# Minibinder interface with a Nitrosococcus polyketide cyclase/dehydrase

Target sequence, possibly one domain of the protein: MVSAQSSIVIVRPVDDVFQFISVNFFQNYPKWSPEVVELEKLSDGPVKVDTLGRQIRNDQGRRTESRFRVTQFEPNRCFSCEGTAQTPFRVIYNFESFDQATKVKFTFELLRVDFFMRPFEKLIEAAIRGGADRVMHNLKGLLEEEATEPSGSAKR

Starting binder, 78 residues: SKLEKMLREFARIFAETNADIDRDREENGGAVDVSKMVDQLLARISKVKDKKSRRIFLASANAGRAFLDEFKEEFKLN

Computed backbone of the complex, before any changes:
Amino acid sequence: MVSAQSSIVIVRPVDDVFQFISVNFFQNYPKWSPEVVELEKLSDGPVKVDTLGRQIRNDQGRRTESRFRVTQFEPNRCFSCEGTAQTPFRVIYNFESFDQATKVKFTFELLRVDFFMRPFEKLIEAAIRGGADRVMHNLKGLLEEEATEPSGSAKR
Amino acid sequence: SKLEKMLREFARIFAETNADIDRDREENGGAVDVSKMVDQLLARISKVKDKKSRRIFLASANAGRAFLDEFKEEFKLN
Repeated sequence: MVSAQSSIVIVRPVDDVFQFISVNFFQNYPKWSPEVVELEKLSDGPVKVDTLGRQIRNDQGRRTESRFRVTQFEPNRCFSCEGTAQTPFRVIYNFESFDQATKVKFTFELLRVDFFMRPFEKLIEAAIRGGADRVMHNLKGLLEEEATEPSGSAKR
Repeated sequence: SKLEKMLREFARIFAETNADIDRDREENGGAVDVSKMVDQLLARISKVKDKKSRRIFLASANAGRAFLDEFKEEFKLN
């Protein structure tokens, strides 16, 4: 298993942060991961443990499909998914309220790494860490830049 | 054995690349340019004198690059 973590402080209440990332995952995920060109919730109803999803990513014309399942859904505390692309992976968001802001800790884990890839573990870890850092920065920018109003105003 | 010598040379090349990673991390405040590190790995492999070892190491490194590229894209966001 190879993993890395990144954390960031987002100056927004934990309810807002958790709702954006988890409750509204299927609406918002392409906003912090623009390579996602198709995202489908395969389960009916609200996001919860065992909600299934499918995504298609487009990288420079190359499309890949992965499927995932919500494995943890603890309001304002934890949101986690496990899935399969080329290699089984787990993503964990941990939320902590802190002085009118939220600390988000993002963990990405590759659950199995082929024996022949073991010499590359440090490179793989560096790539995971770089990606995790970018996800955190994207989320901070999105959540803190809600200057245009989320309200479409006229509606509640 | 020949296999043992080849595996030790492979391990040495990756140990040198890992030292590059550590240095890059220190110079860039914790960030690592993975593409640059892969290029340095490939450059080290190109200097391997034994042709059979060089071909095997290159095939392994190219497979590793392909894996890393797919993985990097999953986290390459703007």

The site on this polyketide cyclase/dehydrase combines helix, strand and loop residues. Its nonpolar side chains include target F89, F108, L110, M117, F120, L123, I124 and I128, and its charged ones include R57, D59, R62, K122, E125 and R134.

All structures and effects on binding here are computational estimates, and none has been tested at the bench. Each design is made from the running best and compared with it. Replaced residues are always the binder's.

## Helix 3, the tail and helix 2

The first design combines F67->N + L77->Y, in helix 3 and the tail loop after it. The starting binder cannot be placed reliably on the target, so its contacts are unknown. The result is a predicted loss. The variant's placement is also uncertain, leaving no contacts to explain it.

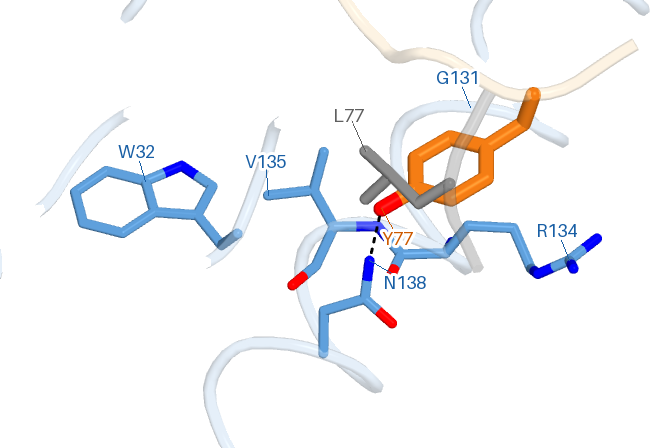
L77->Y near target W32, R134 and V135, with the old binder laid onto the new pose, the old side chain gray, the new one orange and target residues blue. In every panel, a dashed line is a polar contact in that particular model; the description keeps to bonds found in a majority of the models.

E74->K reverses a charge late in helix 3, where the glutamate has no established partner. It is predicted to be neutral, and the start remains the running best. Neither charge yields a dependable pose in this background.

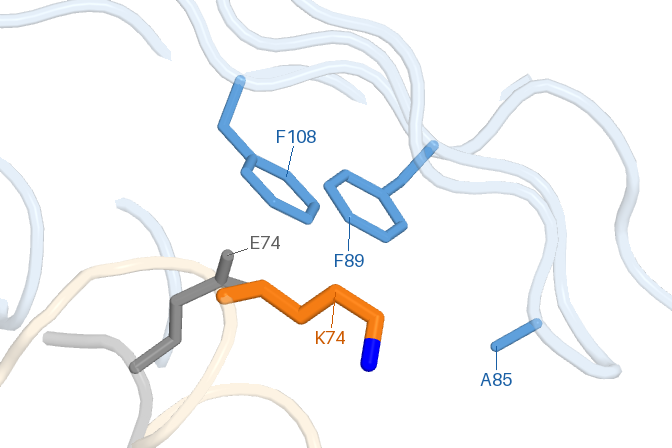
E74->K near target A85, F89 and F108, with the old binder laid onto the new pose.

A61->L + F75->H enlarges one helix 3 side chain and makes another more polar, both with unknown contacts. The calculation disfavors the pair. The complex stays unresolved, and the two effects cannot be separated.

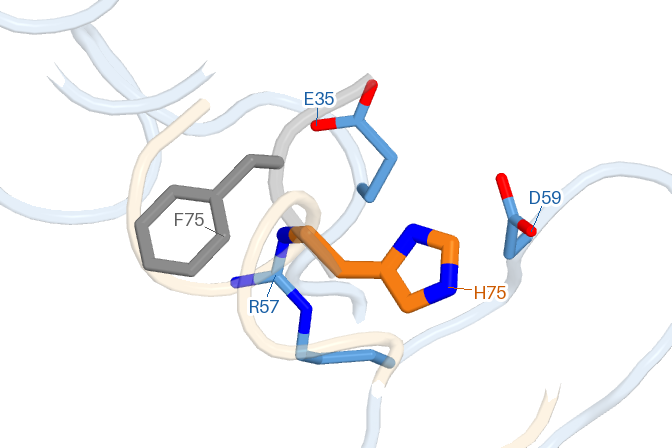
F75->H near target E35, R57 and D59, with the old binder laid onto the new pose.

L41->F + F71->L exchanges leucine and phenylalanine between helices 2 and 3, again with no known partners. This is predicted to be deleterious. Composition is unchanged, so the location of the bulk may matter, though no trustworthy pose shows how.

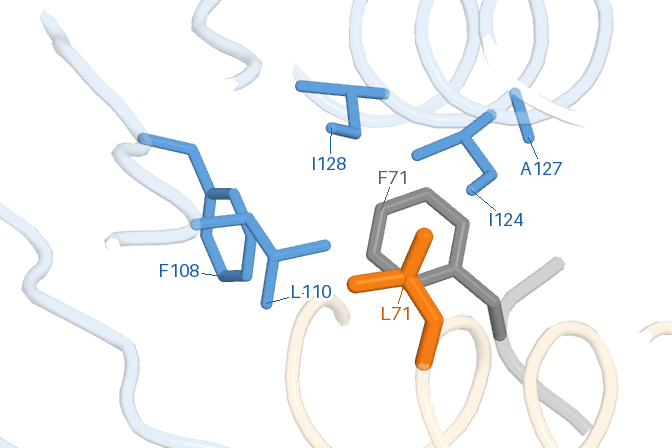
F71->L among target F108, L110, I124, A127 and I128.

The same two nonpolar residues give way to polar ones in L41->R + F71->H. A predicted loss follows, still without a reliable placement. Disturbed hydrophobic packing is possible, but there are no contacts to confirm it.

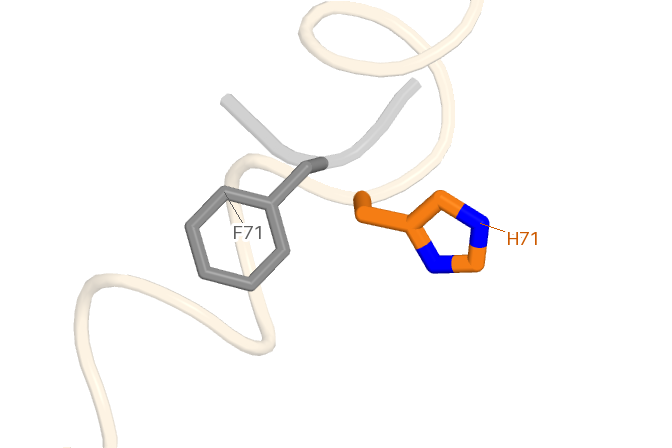
F71->H, with the old binder laid onto the new pose and no target residue near enough to draw.

E74->M + L77->F removes a charge from helix 3 and adds a ring to the tail, where the original contacts are undefined. The pair gives a predicted gain and becomes the running best. In the now credible pose, M74 rests against target R57 and F108, while F77 grazes target R134. Methionine plausibly suits the aromatic ring and the arginine's nonpolar stem, but neither replacement earns the credit alone.

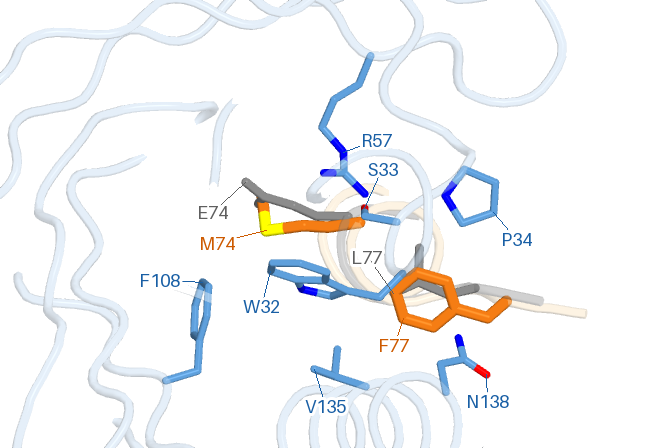
E74->M + L77->F with target W32, P34, R57, F108 and V135.

## The target's helical face and neighboring strands

F14->Y + F75->T + F77->N alters three phenylalanines. F14, in helix 1, contacts target P119 and F120. F75 lies against target F106, F108, G131 and V135 and has a backbone hydrogen bond to target R134, which F77 brushes. The predicted loss is large, and the pose becomes uncertain. Removing the well-packed F75 ring is a plausible cause, though it is not isolated.

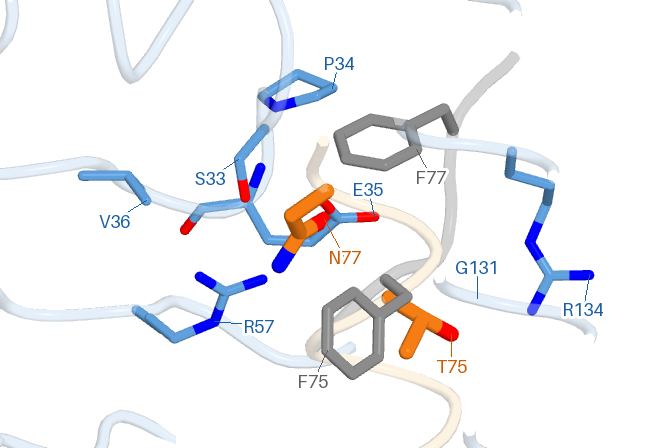
F75->T + F77->N near target E35, R57, G131 and R134, with the variant laid onto the earlier pose.

V34->L + F77->W enlarges a helix 2 valine seated on target A126 and A127, along with the tail residue beside target R134. The design is disfavored by the calculation and has no dependable placement. Crowding at either position could be responsible.

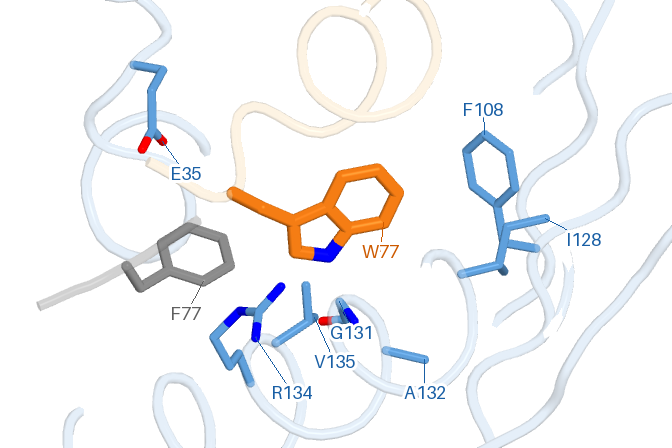
F77->W near target F108, I128, G131 and R134, with the variant laid onto the earlier pose.

V38->I extends a helix 2 side chain that only just reaches target L123. The replacement is predicted to be neutral and is not kept. Isoleucine makes the same glancing contact, so its extra carbon apparently adds little.

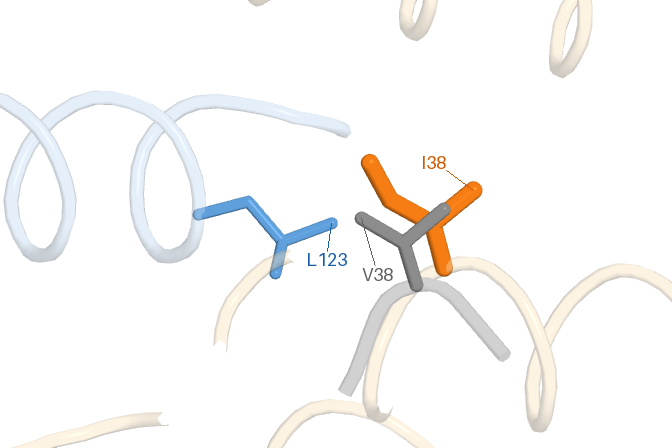
V38->I beside target L123.

M74->A shortens the side chain lying against target R57 and F108. On its own it produces a large predicted loss, and the binder can no longer be placed reliably. Alanine is probably too short to reach partners on the target's strands.

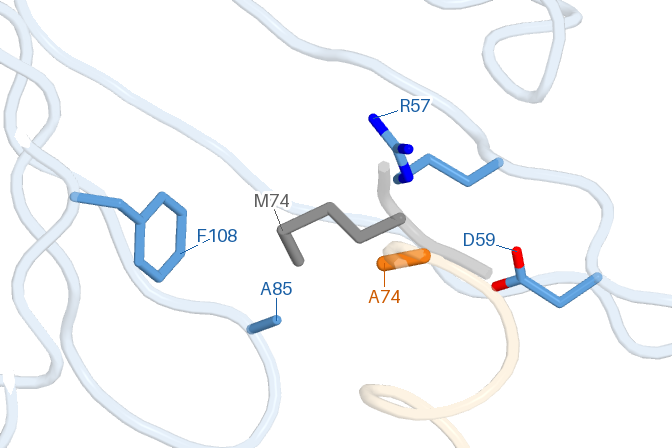
M74->A with target R57, D59, A85 and F108.

V34->Y + F67->L + L68->F reshapes a nonpolar patch. V34 meets target A126 and A127, F67 meets target T87, L110, M117 and I124, and L68 also meets target I124. The calculation strongly disfavors the combination and finds no convincing pose. The new residues remain largely hydrophobic, which suggests that shape matters too.

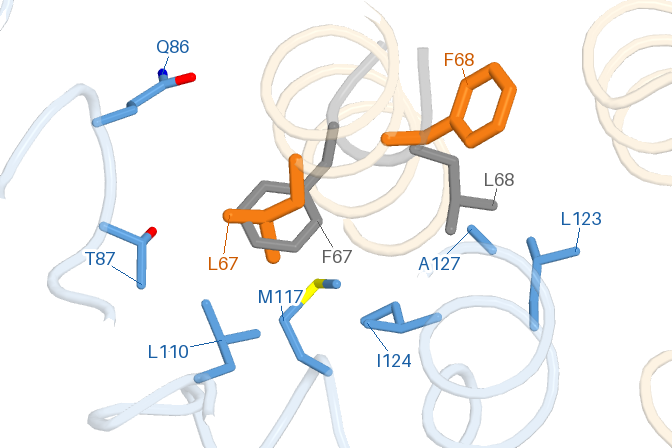
F67->L + L68->F with target T87, L110, M117, L123 and I124.

L41->V + F67->N + M74->Y changes the leucine on target F120, the ring on target L110, M117 and I124, and the methionine on target R57 and F108. It is predicted to be strongly deleterious, with placement again uncertain. Polar asparagine seems ill suited to that nonpolar patch, although either accompanying replacement could contribute.

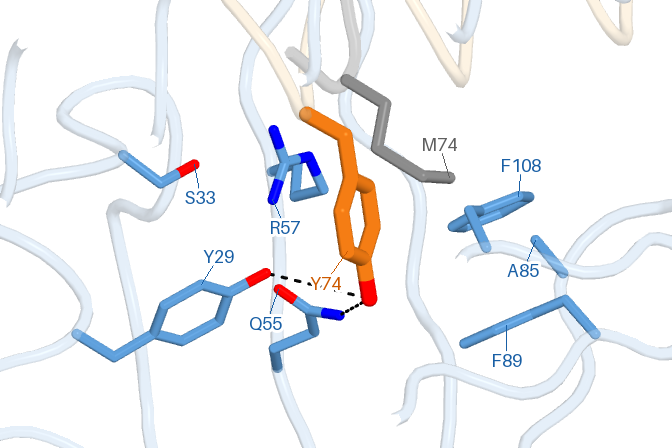
M74->Y with target R57, A85, F89 and F108.

## Around target F120 and R62

F14->L trims the helix 1 residue that sits on target P119 and F120. This is predicted to be beneficial and is carried forward. Leucine keeps both partners. Elsewhere, binder F10 loses target P119, F67 loses target T87, and F75 loses its backbone hydrogen bond to target R134. Leucine may fit the loop more comfortably, but the contacts alone do not explain the gain.

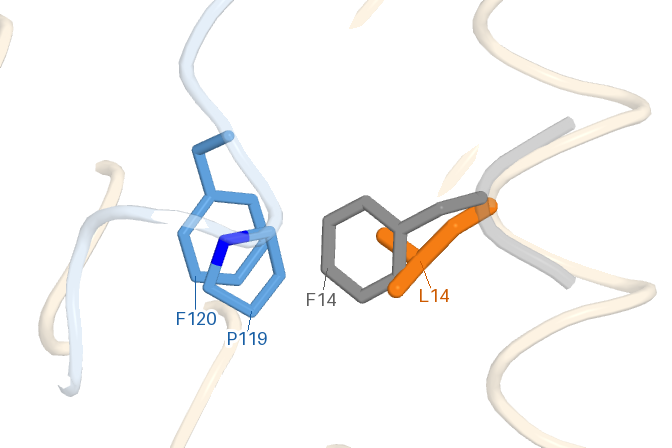
F14->L beside target P119 and F120.

E70->D + E73->A + M74->E rearranges the charges on helix 3. Beforehand, E70 touches target Q86, E73 sits against the like-charged target D59, and M74 contacts target F108 with a backbone hydrogen bond to target R57. The calculation favors this design, making it the running best.

D70 now forms a salt bridge with target R62, A73 rests against that arginine, and E74 lightly touches target T64, S66, A85 and Q86. Relieved repulsion and the new charge pair probably help, though neither is isolated. With the starting glutamate back at 74, methionine is evidently dispensable in this setting.

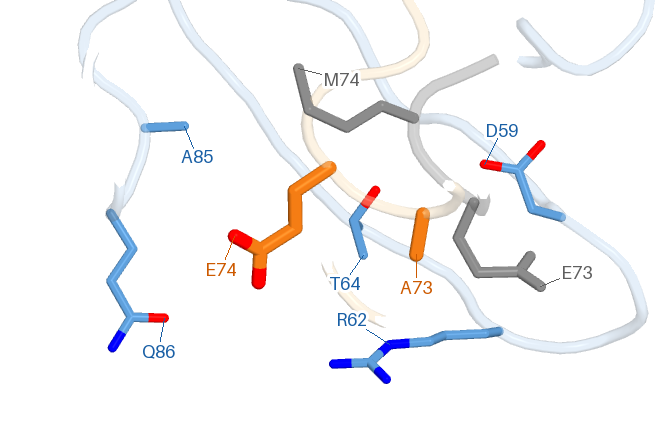
E73->A + M74->E near target D59, R62, T64 and Q86, with the old binder laid onto the new pose.

G64->A + F71->L + K76->G spans helix 3 and the tail. G64 skims target M117 and F120, F71 contacts target F108, L110, A127 and I128, and K76 forms a salt bridge with target E35. The outcome is a large predicted gain, and all three replacements are kept.

A64 sits more fully on target M117 and F120, L71 retains target L110, and G76 makes a backbone hydrogen bond to target R134. Binder K72 gains a salt bridge with target D59 and binder F10 reaches target F120, while L14 leaves target P119. Alanine may steady the helix and fill a gap, and glycine may let the tail turn, but their shares are unknown. F71->L also appears in an earlier disfavored pair, so its own effect is unclear.

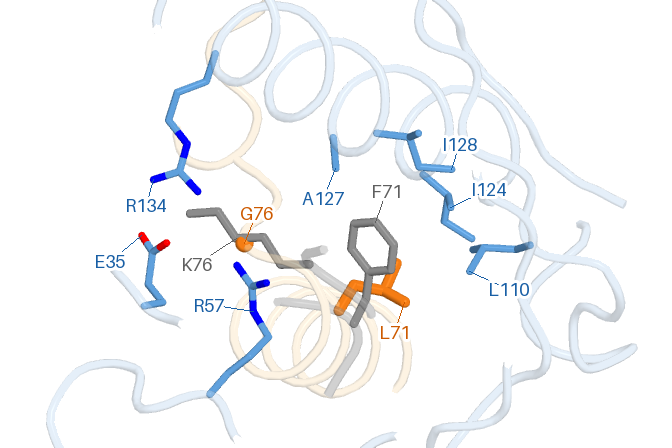
F71->L + K76->G with target E35, L110, A127, I128 and R134.

E16->Q + Q40->E + A64->P alters two residues in helices 1 and 2 that lack persistent target contacts, plus the alanine on target M117 and F120. A large predicted loss results. P64 keeps both partners and the other two positions still have none, so the contacts do not account for it. Proline lacks a backbone amide hydrogen and may strain helix 3.

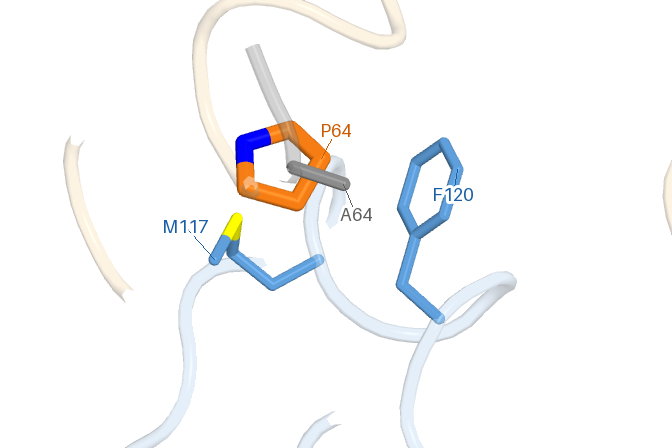
A64->P beside target M117 and F120.

D70->V puts a nonpolar residue in place of the aspartate paired with target R62. The effect is predicted to be neutral, and the running best keeps D70. Valine only grazes the arginine, suggesting that the salt bridge contributes little on balance in this background.

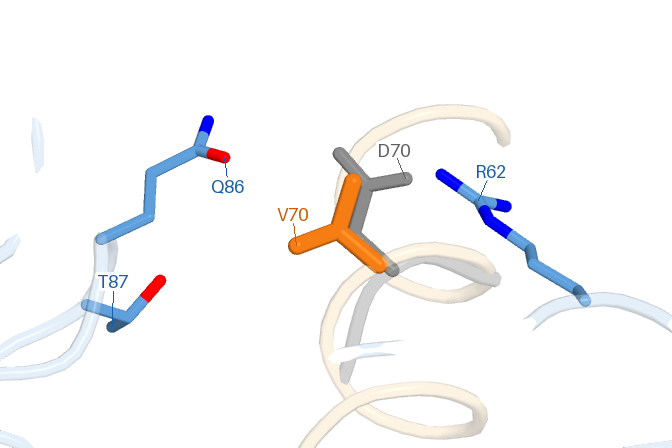
D70->V with target R62, Q86 and T87.

## The whole interface

Best design overall: SKLEKMLREFARILAETNADIDRDREENGGAVDVSKMVDQLLARISKVKDKKSRRIFLASANAARAFLDDLKAEFGFN

It carries F14->L + G64->A + E70->D + F71->L + E73->A + K76->G + L77->F, with a confidently modeled interface and a large predicted gain over the start.

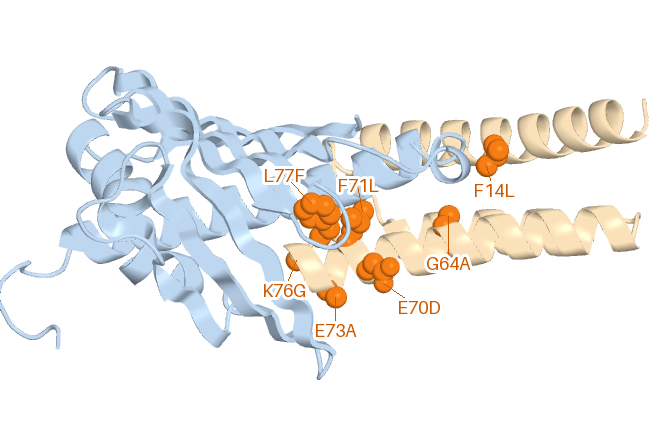
The final complex, with the target pale blue, the binder pale orange and side chains that differ from the start as orange spheres.

The predictions favor a fitted hydrophobic surface. Binder F10, L14, L41 and A64 gather around target F120, with leucine preferred to phenylalanine at 14. Binder I21, V34, M37, V38 and L68 cover target L123. Toward the strands, binder F67 and L71 meet target L110, while the rings of F75 and F77 meet target F108, with F75 also reaching target F89 and F77 target A127 and I128.

Around this surface, the favored design pairs binder D22, R25, D70 and K72 with target K122, E125, R62 and D59 respectively, although position 70 also tolerates valine. It has a small uncharged residue at 73 and glycine at 76. Position 74 appears to need reach: the final glutamate contacts target T64 and A85 and hydrogen bonds to the backbone of target Q86.

The predictions argue against cutting methionine 74 back to alanine. On the weaker evidence of combined replacements, they also discourage proline at 64, bulkier residues at 34, polar residues at 41, 67, 71 or 75, and an acidic residue at 73 beside target D59.